# Side-chain substitutions in a minibinder against a Fusobacterium flavin reductase like protein

The target is a flavin reductase like domain-containing protein from Fusobacterium, or possibly one domain of it.

Target sequence: MRQNYETSKLYYGFPVILLGYKDANFKYNFTTNSSSYTLGDMMVIGFHSRSNAAKQIMNFKEFTVNVPSENLMNEIEIGGFFHKVDKIPLSKLEYEIGEFVDAPLFTACPISIECKVENIVMYGETANVIASIKKRVVNSNLIEDGKLNSDKLNPVIFLGDEHEKIYRYLRNLSDKAGKFYKNQFE

Starting sequence of the 63-residue minibinder: MRMERVRVKTRKGKIVEAEADPEILEDILKTAEEEFFGRELSEEEKKDIIAFYLEALIRARSQ

Predicted structure:
Amino acid sequence: MRQNYETSKLYYGFPVILLGYKDANFKYNFTTNSSSYTLGDMMVIGFHSRSNAAKQIMNFKEFTVNVPSENLMNEIEIGGFFHKVDKIPLSKLEYEIGEFVDAPLFTACPISIECKVENIVMYGETANVIASIKKRVVNSNLIEDGKLNSDKLNPVIFLGDEHEKIYRYLRNLSDKAGKFYKNQFE
Amino acid sequence: MRMERVRVKTRKGKIVEAEADPEILEDILKTAEEEFFGRELSEEEKKDIIAFYLEALIRARSQ
């Protein structure tokens, strides 16, 4: 049996990312986000339009997406719980500046992506930032024979509703895409 | 900038003390209530959250 569920928030499994950005007050800053996706060279980020991250990203039109693993949970929570402060020193995250964007790439994250804002679509107080991907940087240990080893990707997954939110972590069970289709013809 | 000496004891008994801006502490607690928990926090939950921030300040300042 299924039911109607009245809620203002439902996270059904979104990767946790750190958004690195230029901050007019602190030079560089970051925030934790779990409302993003990619298609091709397009990156889309959703956030509340009044947040500092939203204001700075809409002003400077550049940002990075950094994909942390579970060893960065303290930094993830610093980025999520703290506002209006310079969070890079609080987190001790080391960073490099992007080749195409004036924003920090956090070197402790296995993946960093340089993004330029192309369009901003408002829905109420939610800003949907549509960006072009300019560069993807990955840890060398994720690459085998010039290809990504997807079994070594361990993003943190954010789930929950307006009452309780949790993090879940990937474990070492996977199937290659196409396996179940192929099984039906053997 | 108004810095005050802030001291809290966590639910596990850890005492954390640092100089902090009370307005930033108030904003951190409002964020936790509104964006993460969806309810008012107990005094002990507030102390744990403040301790998390104070520990981050101490680490940043000890560099």

The site on the target includes a helical stretch carrying Glu77, Ile78, Gly80 and Phe81, and the following loop with Phe82, His83, Lys84, Val85, Pro89, Leu90 and Lys92. Nearby are Lys9, strand residues Phe158 and Tyr167, and the loop from Glu162 to Lys165. The binder meets this surface with two helices, the first running from target Val85 to Gly80 and the second lying across Ile78, Phe82 and Leu90.

All structures and binding outcomes here are computed predictions, with no experimental measurement behind them. Each variant makes one substitution in the parent sequence, meaning the best design so far, and is compared with that parent.

## The end of the first helix and the adjoining loop

Problem. Does F36Y, near the end of the binder's first helix, leave the predicted binding affinity intact?

Solution. No, predicted affinity actually increases. Binder Phe36 rests on target Gly80 and Phe81. Tyrosine keeps that packing and also reaches target Phe158. Glycine has no side chain, so it leaves room for a flat ring to lie close to the helix, and the added hydroxyl probably lets this ring cover more of the surface. F36Y enters the parent sequence.

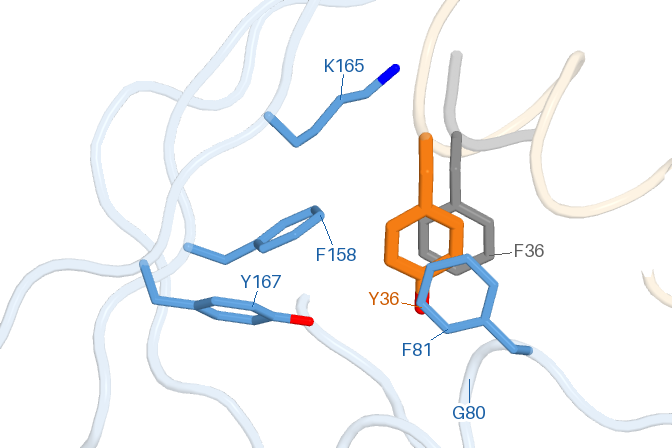
F36Y, with the old side chain in gray, the new one in orange, and target Gly80, Phe81, Phe158, Lys165 and Tyr167 in blue. These views use one predicted model apiece and draw its polar contacts as dashes; the text follows the consensus of the predictions, so the two can differ.

Problem. Does predicted binding survive S42T, in the loop between the binder's helices, intact?

Solution. Yes, it is essentially intact. Neither serine nor threonine makes a lasting contact with the target here. Threonine keeps the hydroxyl and adds a methyl group that apparently has nothing on the target to lean against. The parent keeps Ser42.

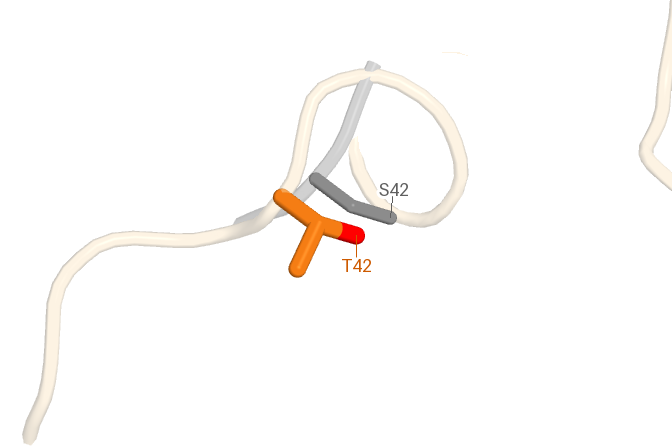
Close-up of S42T, with no target residue near enough to be drawn.

## The face of the first helix

Problem. Does A32Y render the binder less effective at binding the target in the prediction?

Solution. Yes, it is predicted to be far less effective. Binder Ala32 sits directly against target Phe81. With tyrosine there, the complex has no reliable modelled arrangement, so the new contacts cannot be described. The likely explanation is size: a space that holds a methyl group may be unable to take an entire ring without forcing the partners apart. Ala32 stays.

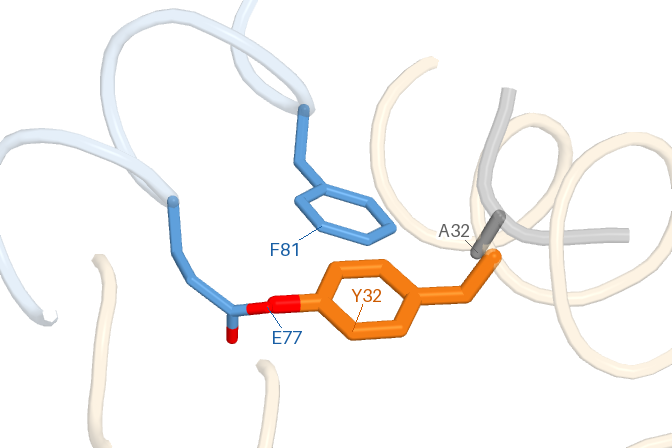
A32Y, shown with target Glu77 and Phe81.

Problem. Is the E35R variant expected to keep, gain or lose binding to the target?

Solution. It is likely to lose binding. Binder Glu35 has a backbone hydrogen bond with target Lys165, whereas arginine only grazes Lys9, His83 and Lys165. Elsewhere, binder Tyr36 gains a hydrogen bond to the backbone of target Gly80, and binder Thr31 slips off Phe81. The substitution turns a negative charge positive beside target lysines, so repulsion is a plausible cause of the setback. The parent retains Glu35.

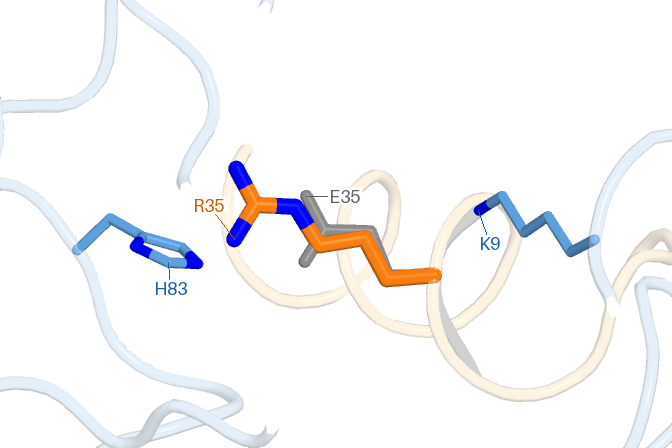
E35R, shown with target Lys9 and His83.

## The second helix and its surroundings

Problem. Does the A56V variant enhance predicted binding of the binder to the target?

Solution. No, it reduces predicted binding sharply. Binder Ala56 touches target Leu90, and valine adds Ile78 and Phe82. Hydrogen bonds involving backbone atoms also appear, from binder Glu35 to target Lys9 and from binder Tyr36 to Gly80 and Lys165. However, binder Thr31 and Phe37 lose their packing on Phe81, and binder Phe52 leaves Ile78.

The branched valine may act as a wedge, touching more of the target itself while unseating its neighbours. It also favors a helix less than alanine does. Extra contacts at the substituted position do not guarantee a better interface, and Ala56 stays.

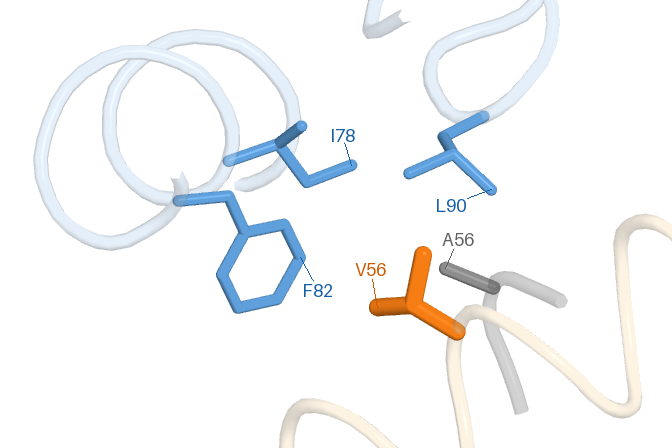
A56V, shown with target Ile78, Phe82 and Leu90.

Problem. What does I49L do to predicted binding?

Solution. It strengthens predicted binding. Binder Ile49 makes no consistent contact with the target, but leucine reaches Phe81. The two side chains are the same size, but leucine branches farther from the backbone, which probably puts its tip within reach of the ring and also suits a helix better. Binder Thr31 loses its own contact with Phe81, evidently a tolerable cost. I49L joins F36Y in the parent sequence.

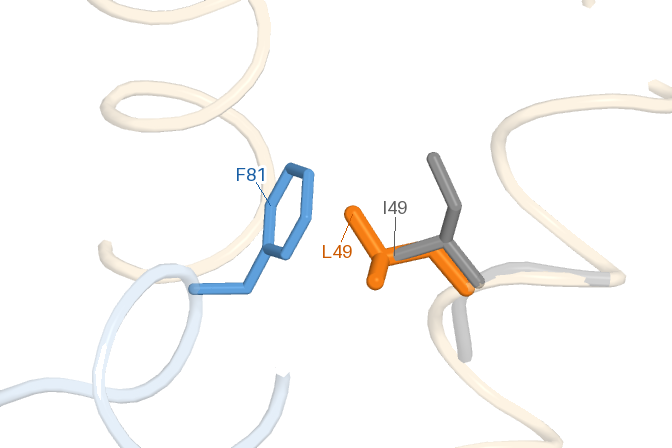
I49L, shown with target Phe81.

Problem. Does Q63V, at the binder's C-terminus, leave the predicted binding affinity intact?

Solution. Yes, predicted affinity is about the same. Binder Gln63 lies against target Lys92, and the shorter valine only brushes it. Both a chain end and a surface lysine tend to be mobile, so their contact probably contributes little. The parent keeps Gln63.

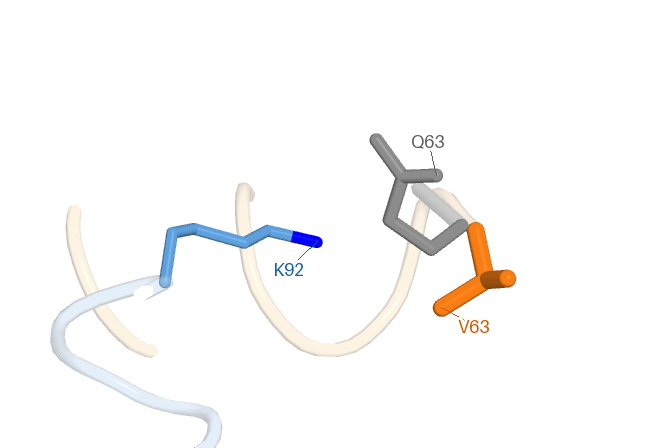
Q63V, shown with target Lys92.

Problem. Does predicted binding survive A56S intact?

Solution. Yes, it comes through largely unchanged. Serine rests on target Leu90 just as binder Ala56 does. Set beside A56V, this suggests that size and shape matter more here than hydrophobicity: a small polar side chain fits where a branched nonpolar one does not. Serine brings no clear advantage, so Ala56 remains.

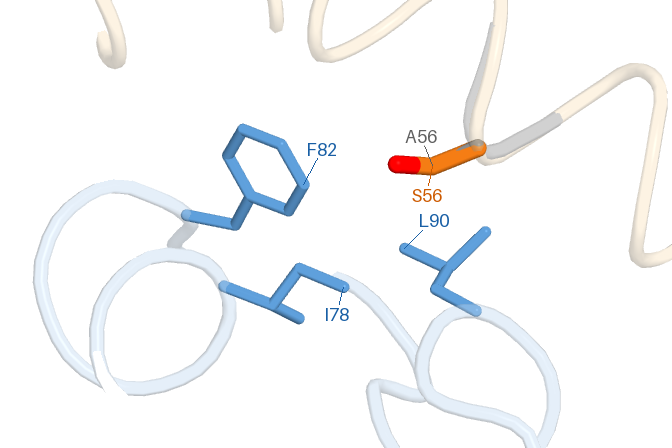
A56S, shown with target Ile78, Phe82 and Leu90.

Problem. Does Y53R make the binder less effective at binding the target, as modelled?

Solution. Yes, the modelled binding is much poorer. In the parent, binder Tyr53 spans target Phe82, Val85 and Leu90, which form a hydrophobic patch. The arginine variant cannot be placed on the target with confidence. It presumably suffers both from losing a broad aromatic surface and from bringing a charge against side chains that cannot compensate for it. Tyr53 is retained.

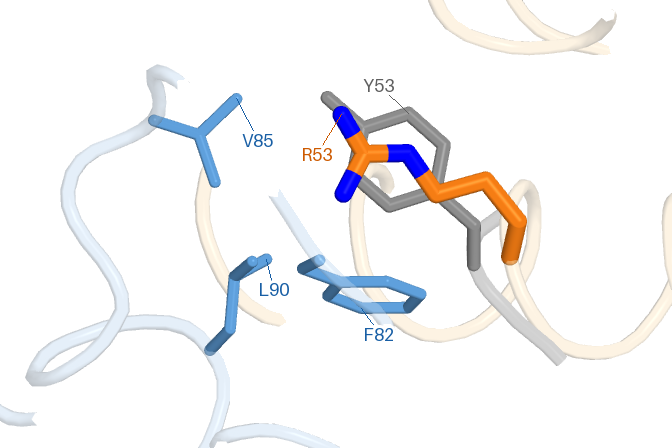
Y53R, shown with target Phe82, Val85 and Leu90.

## The contacts at His83, Phe82 and Lys92

Problem. Should the T31L variant be expected to keep, gain or lose binding to the target?

Solution. It is likely to keep it. Binder Thr31 leans on target His83, and leucine does the same, while binder Ala56 picks up a contact with Phe82. Histidine can partner either polar or nonpolar groups, which may be why the extra hydrophobic bulk makes little difference. The parent keeps Thr31.

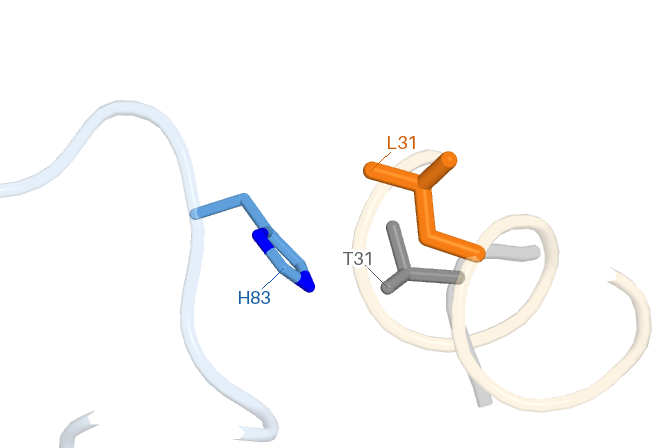
T31L, shown with target His83.

Problem. Does the I28T variant enhance predicted binding to the target?

Solution. No, predicted binding is practically unaltered. Binder Ile28 sits against target Phe82. Threonine touches both Phe81 and Phe82, and binder Thr31 regains Phe81. Threonine shares isoleucine's branching next to the backbone, so it may preserve enough of the shape, with the new contacts offsetting its smaller nonpolar surface. Ile28 stays.

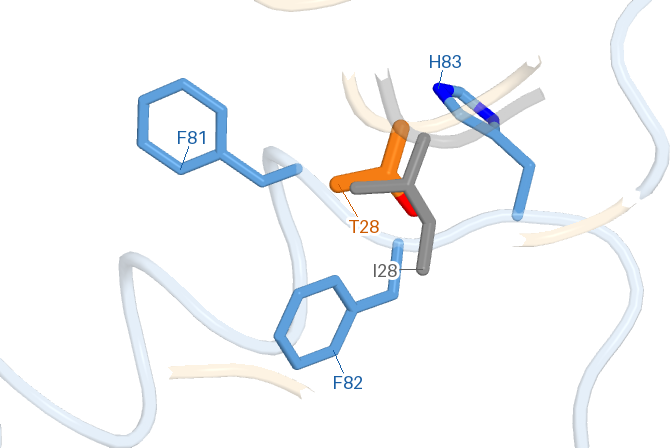
I28T, shown with target Phe81, Phe82 and His83.

Problem. What does Q63K do to predicted binding?

Solution. Nothing notable; predicted binding holds steady. The contact between binder Gln63 and target Lys92 disappears, and the new lysine finds no regular partner. Unlike the arginine at position 35, this positive charge sits at a free end and can probably turn toward solvent at little cost. Gln63 is kept.

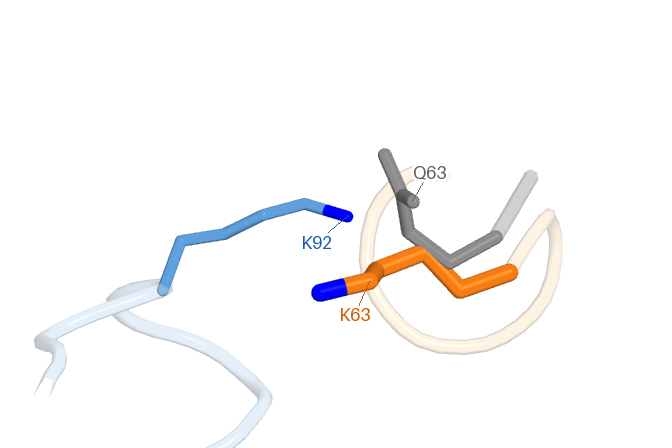
Q63K, shown with target Lys92.

## The aromatic pair and the rim of the site

Problem. Does A32V leave the predicted binding affinity of the binder intact?

Solution. No, predicted affinity in fact rises. Valine keeps the contact that binder Ala32 makes with target Phe81, and the surroundings adjust. Binder Thr31 and Phe52 now also press on Phe81, and the backbone of binder Tyr36 forms a hydrogen bond with that of target Lys165. In exchange, binder Phe37 leaves Phe81, and binder Asp27 loses its packing and salt bridge with target Lys84.

Together with A32Y, this suggests a space with room for slightly more than alanine but much less than tyrosine. The same alanine-to-valine step is harmful at position 56, so each small residue has to be judged in its own setting. A32V joins F36Y and I49L in the parent sequence.

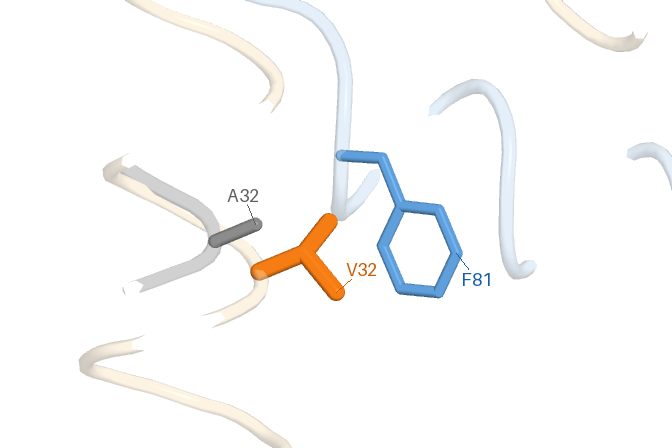
A32V, shown with target Phe81.

Problem. Does predicted binding survive Q63M intact?

Solution. Yes, it stays about level. In the current parent, binder Gln63 makes only glancing contact with target Lys92, while methionine settles against it. As with valine and lysine, changing this contact has no clear effect, which supports the view that the terminus contributes little. The parent keeps Gln63.

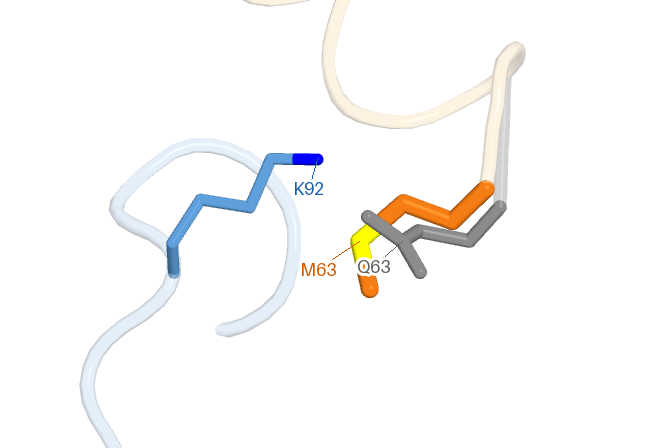
Q63M, shown with target Lys92.

Problem. Does I28R render the binder less effective at binding the target in the prediction?

Solution. Yes, it is predicted to be far less effective. The packing of binder Ile28 on target Phe82 gives way to a complex with no dependable modelled position. Since threonine is tolerated here, some polarity appears acceptable. Arginine's length and charge, in close quarters with the target's aromatic rings, are the more likely difficulty. Ile28 stays.

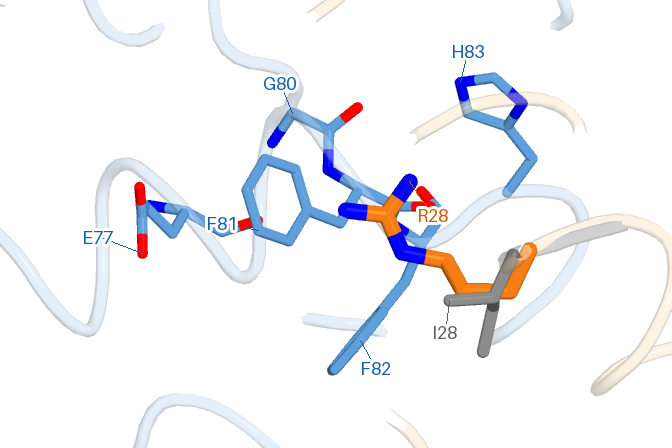
The I28R variant laid onto the earlier design's pose, shown with target Glu77, Gly80, Phe81, Phe82 and His83.

## What the target asks of a binder

The best design carries A32V, F36Y and I49L. It is predicted to bind far better than the starting design, and its interface is modelled with confidence.

Final sequence: MRMERVRVKTRKGKIVEAEADPEILEDILKTVEEEYFGRELSEEEKKDLIAFYLEALIRARSQ

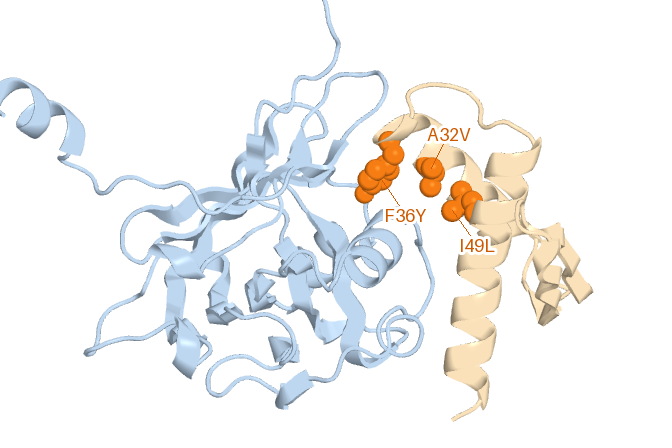
The whole final complex, with the target in pale blue, the binder in pale orange, and the side chains that differ from the start as orange spheres.

The predictions favor close nonpolar packing around target Phe81, and each retained substitution touches this ring. They favor a modest side chain such as valine at binder position 32, leucine at 49, and tyrosine at 36, where it also covers target Gly80 and Phe158. Binder Phe52, which is not varied, links Phe81 to Glu77, Ile78 and Phe82.

Over target Phe82 and Leu90, the predictions favor keeping the aromatic Tyr53, a compact isoleucine or threonine at binder position 28, and a small alanine or serine at 56. Binder Ile24, Leu57 and Ala60 extend the nonpolar surface across target Val85, Leu90 and Pro89, though their importance is untested.

At the polar edge, glutamate is favored over arginine at binder position 35, and in the final model it forms a salt bridge with target Lys9. Binder residues 35 to 37 make backbone hydrogen bonds with target Glu164 and Lys165, while binder Asp27 and Thr31 hydrogen-bond to His83. Binder positions 31, 42 and 63 accept the alternatives tried without a clear gain.

The predictions disfavor arginine against the hydrophobic core at binder positions 28 and 53, a positive charge at 35 beside the target's lysines, and side chains too bulky for their space, such as tyrosine at 32 or valine at 56.